# Design review: a minibinder for an alphaproteobacterial S26 peptidase

Target, the conserved region of peptidase S26 from Alphaproteobacteria: MKIFPLMFLSCGALASTSFVHREPLVVWNASASVPIGLYAVQPIGDLAVTDLVVARPPAPLADWLTERHYLPKGAPLIKRVAALPGQKICRDGLAVSVDGIVMTQAREQDHADRPLPVWSGCFVLLPGEAFLLNWNEAASLDGRYFGAFPIEGVVGRAAPLWTREDD

Starting binder, 74 residues: SEFHDKVRKIFLILLLKFYKKAIEIIEEYERKNKENPSEEVEEEFERKMKKVEDAFLRAFLLYLFFPNIFEPAV

Modelled complex:
């Protein structure tokens, strides 16, 4: 009878998964900020502008997103790299620019009429920072509200396995 | 993460269900074997227990792989 050894091993597996952290090989994107679908997580290598990345926000940002139900607790984000260290990021009113080129507009409120964060002025990305911006999606919650993102939070590059094109 | 907590809870619930079912099968066997020991009672027990063990092994293997390779993202 093998049921009791199997149950003992499964109790060990339950306990061990509470202490061992592994990053995913595959993610499902449910948000419209990039095409909804299934993505492979690849080693990041050297990041380049336009790379799509899977990233875990630092705790203050993660808590802010979770409190407003933008992000389930512990879930990663999928965003594009719009700028890398040495590049200049500015926000003037709602206009967000990279190296003087306006990329997108921020919104004042989200879809639930809650105010979105405001910053203004310019900064140059420091080593270990990236600017994550889905510039083609007006509703994306990204660097237009939160500024620089730590590269150490980047899990890997997202490569589409299957996606649904939204209108 | 919320996803991993949910998966862990589901697996715990399944573990408890399989354990409860295994106990029921053992108790049924002990009762039947005490009343009328036979090869048929023994074969029924082994068949029922193997079904539970096979189902549990499939759930255990799924729990080992799925949450370690897959995660929802936003």
């Amino acid at each position: 009878m093998k049921i009791f050894p199997l149950m003992f091993l499964s109790c060990g597996a339950l306990a061990s998964t509470s202490f061992v952290h592994r990053e995913p090989l595959v993610v499902w994107n449910a948000s419209a900020s990039v095409p909804i679908g299934l993505y492979a997580v690849q080693p990041i290598g050297d990041l380049a502008v336009t790379d799509l990345v899977v990233a875990r926000p630092p705790a203050p940002l993660a808590d802010w997103l979770t409190e407003r139900h933008y992000l389930p607790k512990g879930a990663p984000l999928i965003k594009r790299v719009a700028a890398l260290p040495g590049q200049k990021i500015c926000r003037d009113g709602l206009a967000v620019s990279v190296d003087g080129i306006v990329m997108t507009q921020a919104r004042e409120q989200d879809h639930a009429d809650r105010p979105l964060p405001v910053w203004s002025g310019c900064f140059v990305l420091l080593p270990g920072e990236a600017f994550l911006l889905n510039w083609n999606e007006a509703a994306s919650l990204d660097g237009r509200y939160f500024g620089a993102f730590p590269i150490e939070g980047v899990v890997g590059r997202a490569a589409p396995l299957w996606t649904r094109e939204d209108d | 993460s919320e996803f991993h907590d949910k998966v862990r809870k589901i697996f715990l619930i399944l573990l408890l269900k399989f354990y409860k079912k295994a106990i029921e099968i053992i108790e049924e066997y002990e009762r039947k074997n005490k009343e009328n020991p036979s090869e048929e009672v023994e074969e029924e027990f082994e068949r029922k227990m193997k079904k539970v063990e096979d189902a549990f092994l499939r759930a255990f293997l799924l729990y080992l792989f799925f949450p370690n390779i897959f995660e929802p993202a936003v």

The site has two parts. The target's largely hydrophobic N-terminal helix, roughly I3 to S18, lies against both binder helices. The target's strands at V26–N29 and L77–I78, with their adjoining loops, form backbone hydrogen bonds with the binder's C-terminal strand.

All structures and binding effects here, however plausible, are computed rather than measured. Each mutant is compared with the parent sequence, meaning the best design so far.

## The helical face and the C-terminal strand

Once F11H is in the sequence, predicted affinity is lower. F11, in binder helix 1, rests against target S10 and L14, and the mutant cannot be placed reliably on the target. A smaller, more polar ring probably suits that leucine less well.

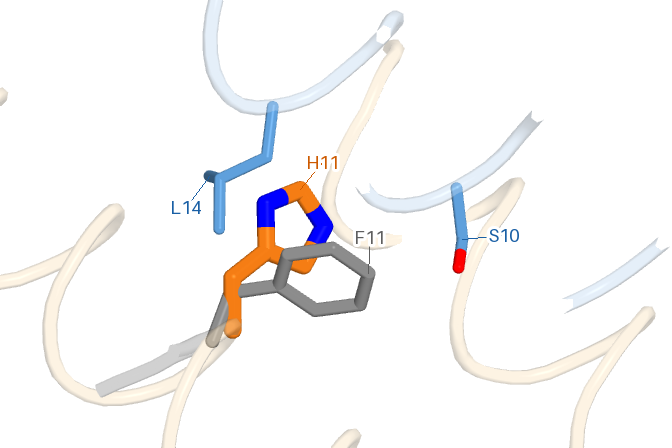
F11H beside target S10 and L14, with the old side chain gray, the new one orange and target residues blue. These views use one predicted model apiece and draw its polar contacts as dashes; the text goes by what most predictions agree on, which may be fewer bonds.

Adding F60Y/Y63F/V74L should make binding weaker. In the parent sequence, F60 in helix 2 covers target L9, S10 and A13, Y63 hydrogen-bonds to target T17, and V74 in the strand meets target L71. Moving a hydroxyl from a bonding position to a mostly nonpolar patch may be costly, but the mutant's placement is uncertain and no mutation can be singled out.

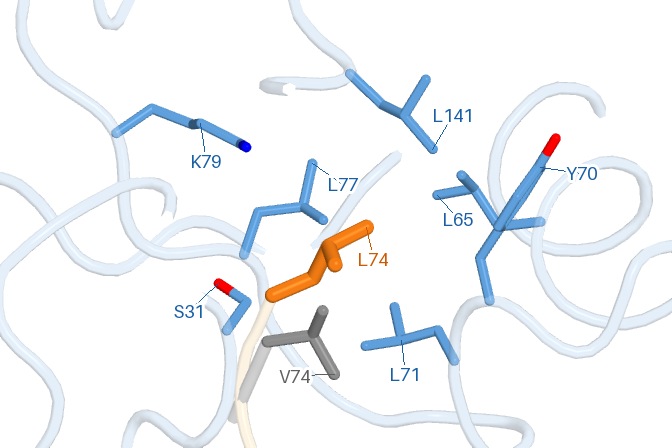
V74L among target residues including Y70, L71 and L77.

As a variant of the parent sequence, S1D/F45Y/E53M is a weaker predicted binder. Binder S1 lies against target G74, binder F45 grazes target M1, and binder E53 hydrogen-bonds to the backbone of target K2 and I3. Methionine cannot cap the start of that helix as a carboxylate can, a possible cause, though there is no dependable model of the mutant complex.

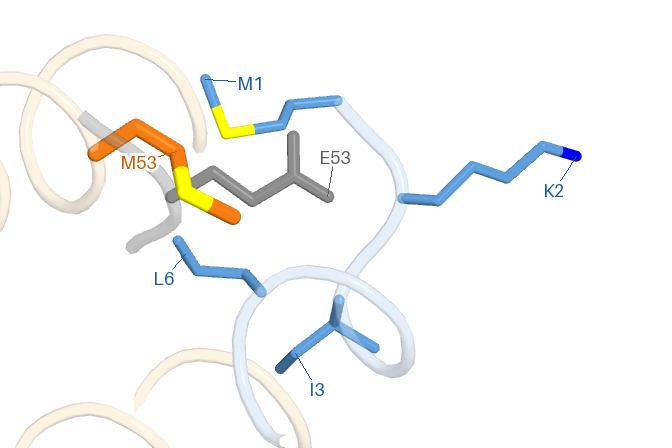
E53M beside target M1, K2, I3 and L6.

With I69Y in place, affinity is expected to be lower. Binder I69, just before the strand, touches target L25 and makes backbone hydrogen bonds with target L25 and V26. Tyrosine could keep those bonds, and with the mutant's position unresolved, the contacts do not explain the loss.

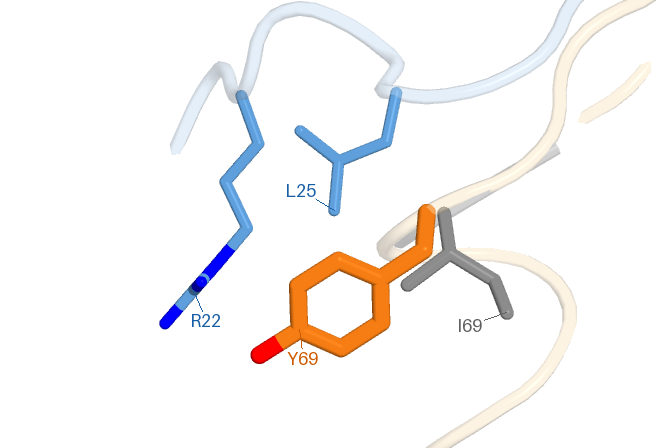
I69Y beside target R22 and L25.

Introducing Y19P should weaken binding. Binder Y19 lies against target F4 and M7. Proline removes the aromatic ring and probably distorts helix 1, and no clear binding mode emerges.

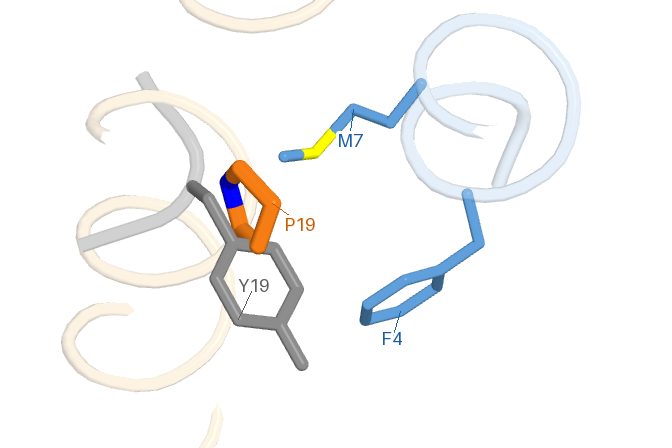
Y19P, laid onto the parent sequence's pose, beside target F4 and M7.

The E71Y mutant is modelled as a weaker binder. Binder E71 pairs with the backbone of target V26 and W28 and forms a salt bridge with target R56, despite the like charge of target E23 nearby. Tyrosine gives up the salt bridge, which may account for the decline, although its own contacts are uncertain.

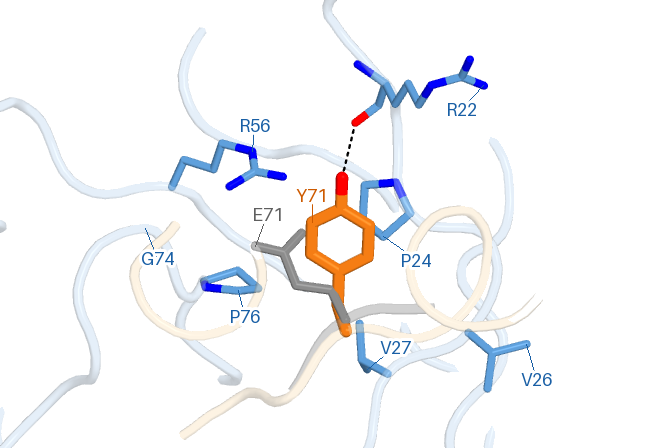
E71Y among target residues including P24, V26, R56 and P76.

Once S1W/E53W/F60V is in the sequence, computed affinity falls. The mutations add bulk near target G74, remove the carboxylate at the start of the target helix, and shrink the side chain over target L9 and A13. Any could contribute, and the complex is not modelled with confidence. The starting design remains the parent sequence.

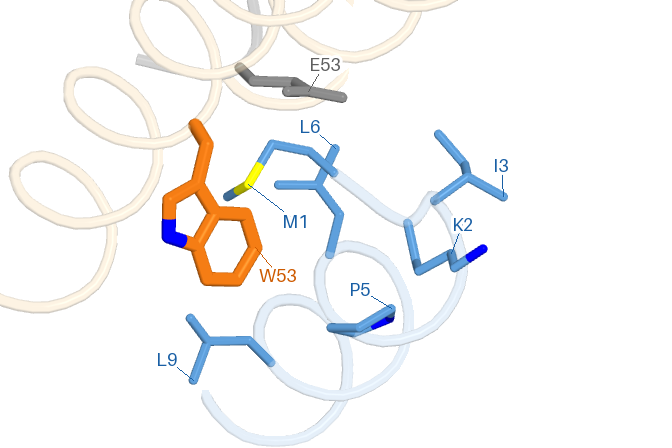
E53W beside target residues including M1, K2, I3 and L6.

## Either side of the strand

Adding P67S should make binding much tighter, and it is carried forward. Binder P67, near the end of helix 2, has no steady target contact, and serine only brushes target T17. Binder R8 even loses its hydrogen bond to that threonine's backbone, while binder N68 and A73 lose contact with target R22 and V27, respectively. The contacts do not explain the gain; removing proline may relax the backbone leading into the strand.

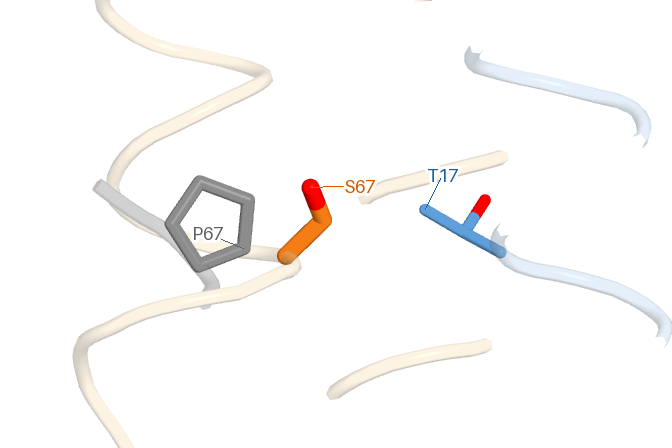
P67S beside target T17.

As a variant of the new parent sequence, V74W is predicted to bind about equally well and is not kept. Tryptophan retains the contact with target L71 and the backbone bonds to target P76 and I78, and also reaches target A30, S31, P72 and A75. Other contacts shift in both directions, so the extra surface apparently brings no net benefit.

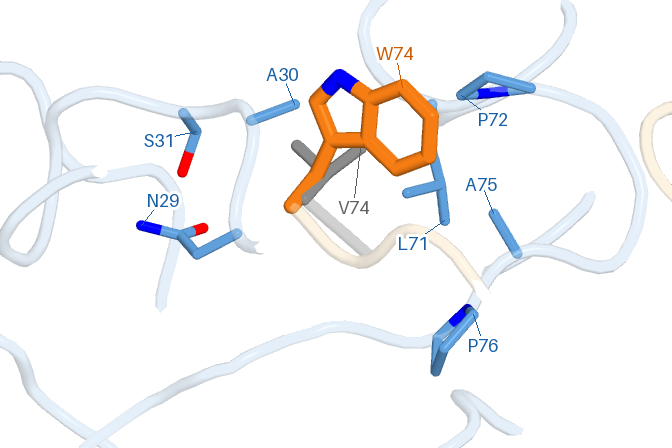
V74W among target residues including A30, S31, L71 and P72.

## The target helix and the loop beyond it

With F11K/L12P/E53M in place, predicted affinity is far lower. A charge replaces the ring against target S10, a proline enters binder helix 1 near target L14, and the side chain that bonds to target K2 and I3 is gone. No trustworthy bound arrangement results, and the three likely penalties cannot be separated.

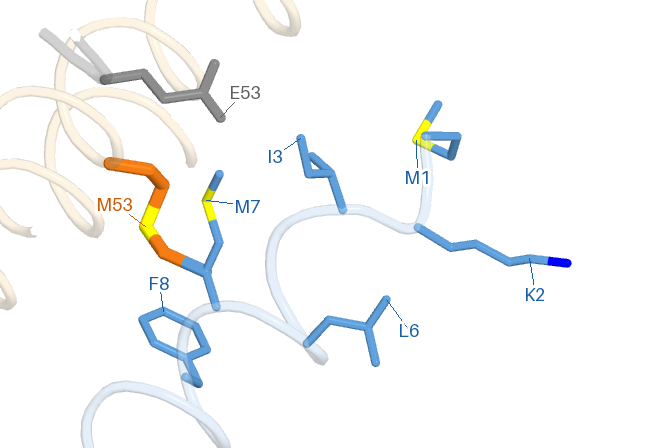
E53M beside target residues including K2, I3, L6 and M7.

Adding F56H should tighten binding, and it joins the parent sequence. Binder F56, in helix 2, lies against target I3, L6, M7 and S10. Histidine keeps target L6 and M7 and forms a hydrogen bond with target S10. Giving that hydroxyl a partner in nonpolar surroundings plausibly outweighs the packing lost between binder helix 1 and target F4 and M7.

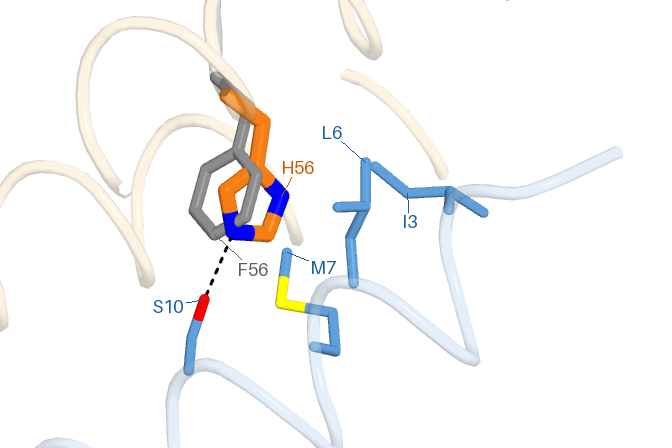
F56H beside target I3, L6, M7 and S10.

The H4K/F60L/N68L mutant is a stronger predicted binder and becomes the parent sequence. Where binder N68 only skims the target, leucine settles against target T17 and R22, and its backbone hydrogen-bonds to that arginine. Binder K4 just reaches target R22, and binder L60 touches the target helix more lightly than phenylalanine does. Binder L12, A22 and E53 gain contacts with target L14, I3 and L6, respectively. Position 68 offers a plausible explanation, but the credit belongs to the set.

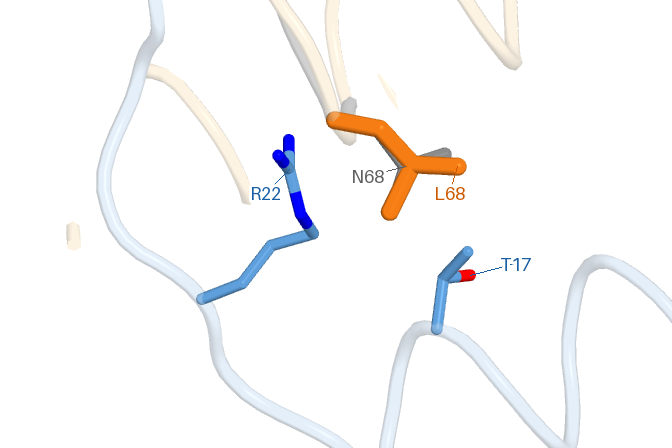
N68L beside target T17 and R22.

Once I69F is in the sequence, expected affinity is essentially unchanged, so isoleucine stays. Phenylalanine preserves the interactions with target L25 and V26 and adds contact with target R22. A ring evidently fits, so the earlier loss with tyrosine may reflect its hydroxyl or the different parent sequence.

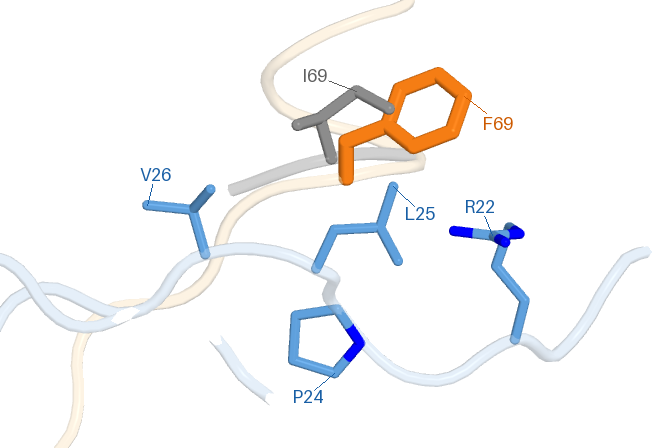
I69F beside target R22, P24, L25 and V26.

Adding K51E/H56N/S67M should make little difference to binding, and the set is not kept. Binder position 51 has no steady target contact either way, and methionine touches target T17 as serine now does. Asparagine loses the packing against target L6 and M7 but keeps the hydrogen bond to target S10. This suggests that the bond is what matters at position 56, although the mutations could offset one another.

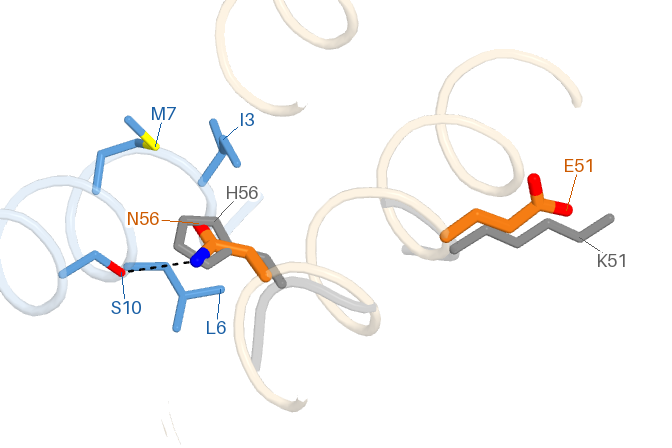
H56N and K51E, shown with target I3, L6, M7 and S10.

As a variant of the parent sequence, F11Y/L15E/L60W is predicted to be a far weaker binder. Binder Y11 keeps target L14 but loses target S10. Binder E15 trades leucine's packing against target M7 and S10 for a hydrogen bond to the serine, while binder W60 presses against target S10 and A13. Burying a charge and crowding the helix may cost more than the new contacts return.

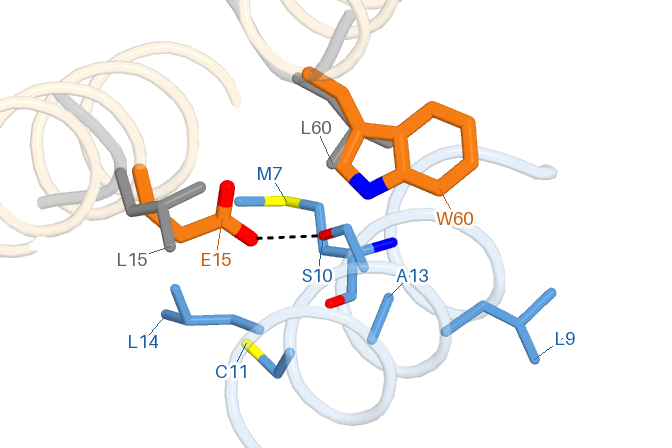
L15E and L60W beside target residues including M7, S10 and A13.

## The strand pairing and the helical face

With L60M/F70Y/E71R in place, computed affinity is lower, and the parent sequence stands. Binder M60 meets target L9 and S10 more fully than leucine, and binder Y70 still lies against target W28. Binder R71 keeps the backbone pairing and removes the like-charge pairing with target E23, but loses the salt bridge to target R56. As with E71Y, that loss is a plausible cause. New hydrogen bonds from binder K4 to the backbone of target T17 and V20 do not rescue the mutant.

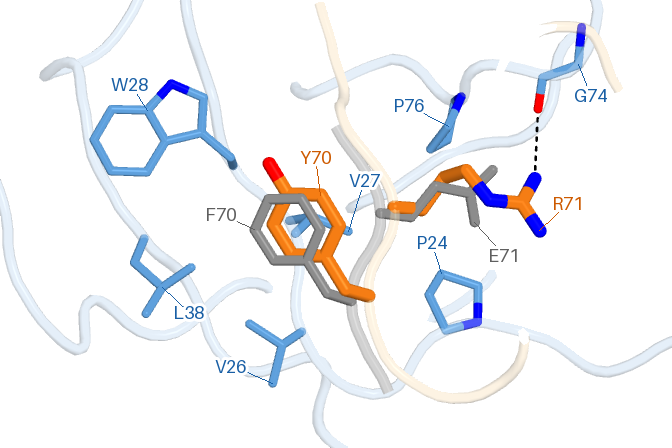
E71R and F70Y beside target residues including P24, V26, W28 and P76.

## The interface as a whole

The best design carries H4K/F56H/F60L/P67S/N68L. It is predicted to bind far better than the start, with a confidently modelled interface.

Its sequence: SEFKDKVRKIFLILLLKFYKKAIEIIEEYERKNKENPSEEVEEEFERKMKKVEDAHLRALLLYLFFSLIFEPAV

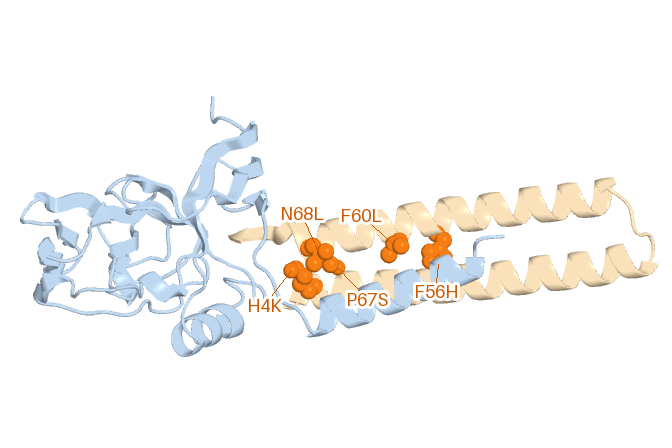
The final complex, with the target pale blue, the binder pale orange and side chains that differ from the start as orange spheres.

Along the target helix, the predictions favor hydrophobic side chains at binder positions 11 and 15, with a few precisely placed polar groups. These are glutamate at 53 for the backbone of target K2 and I3, a hydrogen-bonding residue such as histidine at 56 for target S10, and tyrosine at 63 for target T17. Leucines at binder positions 60 and 68 belong to a favorable set. Of all these positions, only 11 and 56 are tested alone.

Around the strand, the predictions favor replacing proline at binder position 67, as serine does, and keeping a nonpolar residue at 69. The best design holds its backbone pairing through binder positions 69, 71, 73 and 74, with glutamate at 71 facing target R56. Extra bulk at 69 or 74 brings no predicted gain. The predictions argue against prolines in binder helix 1, charges on the hydrophobic face, and the loss of either binder E53 or E71.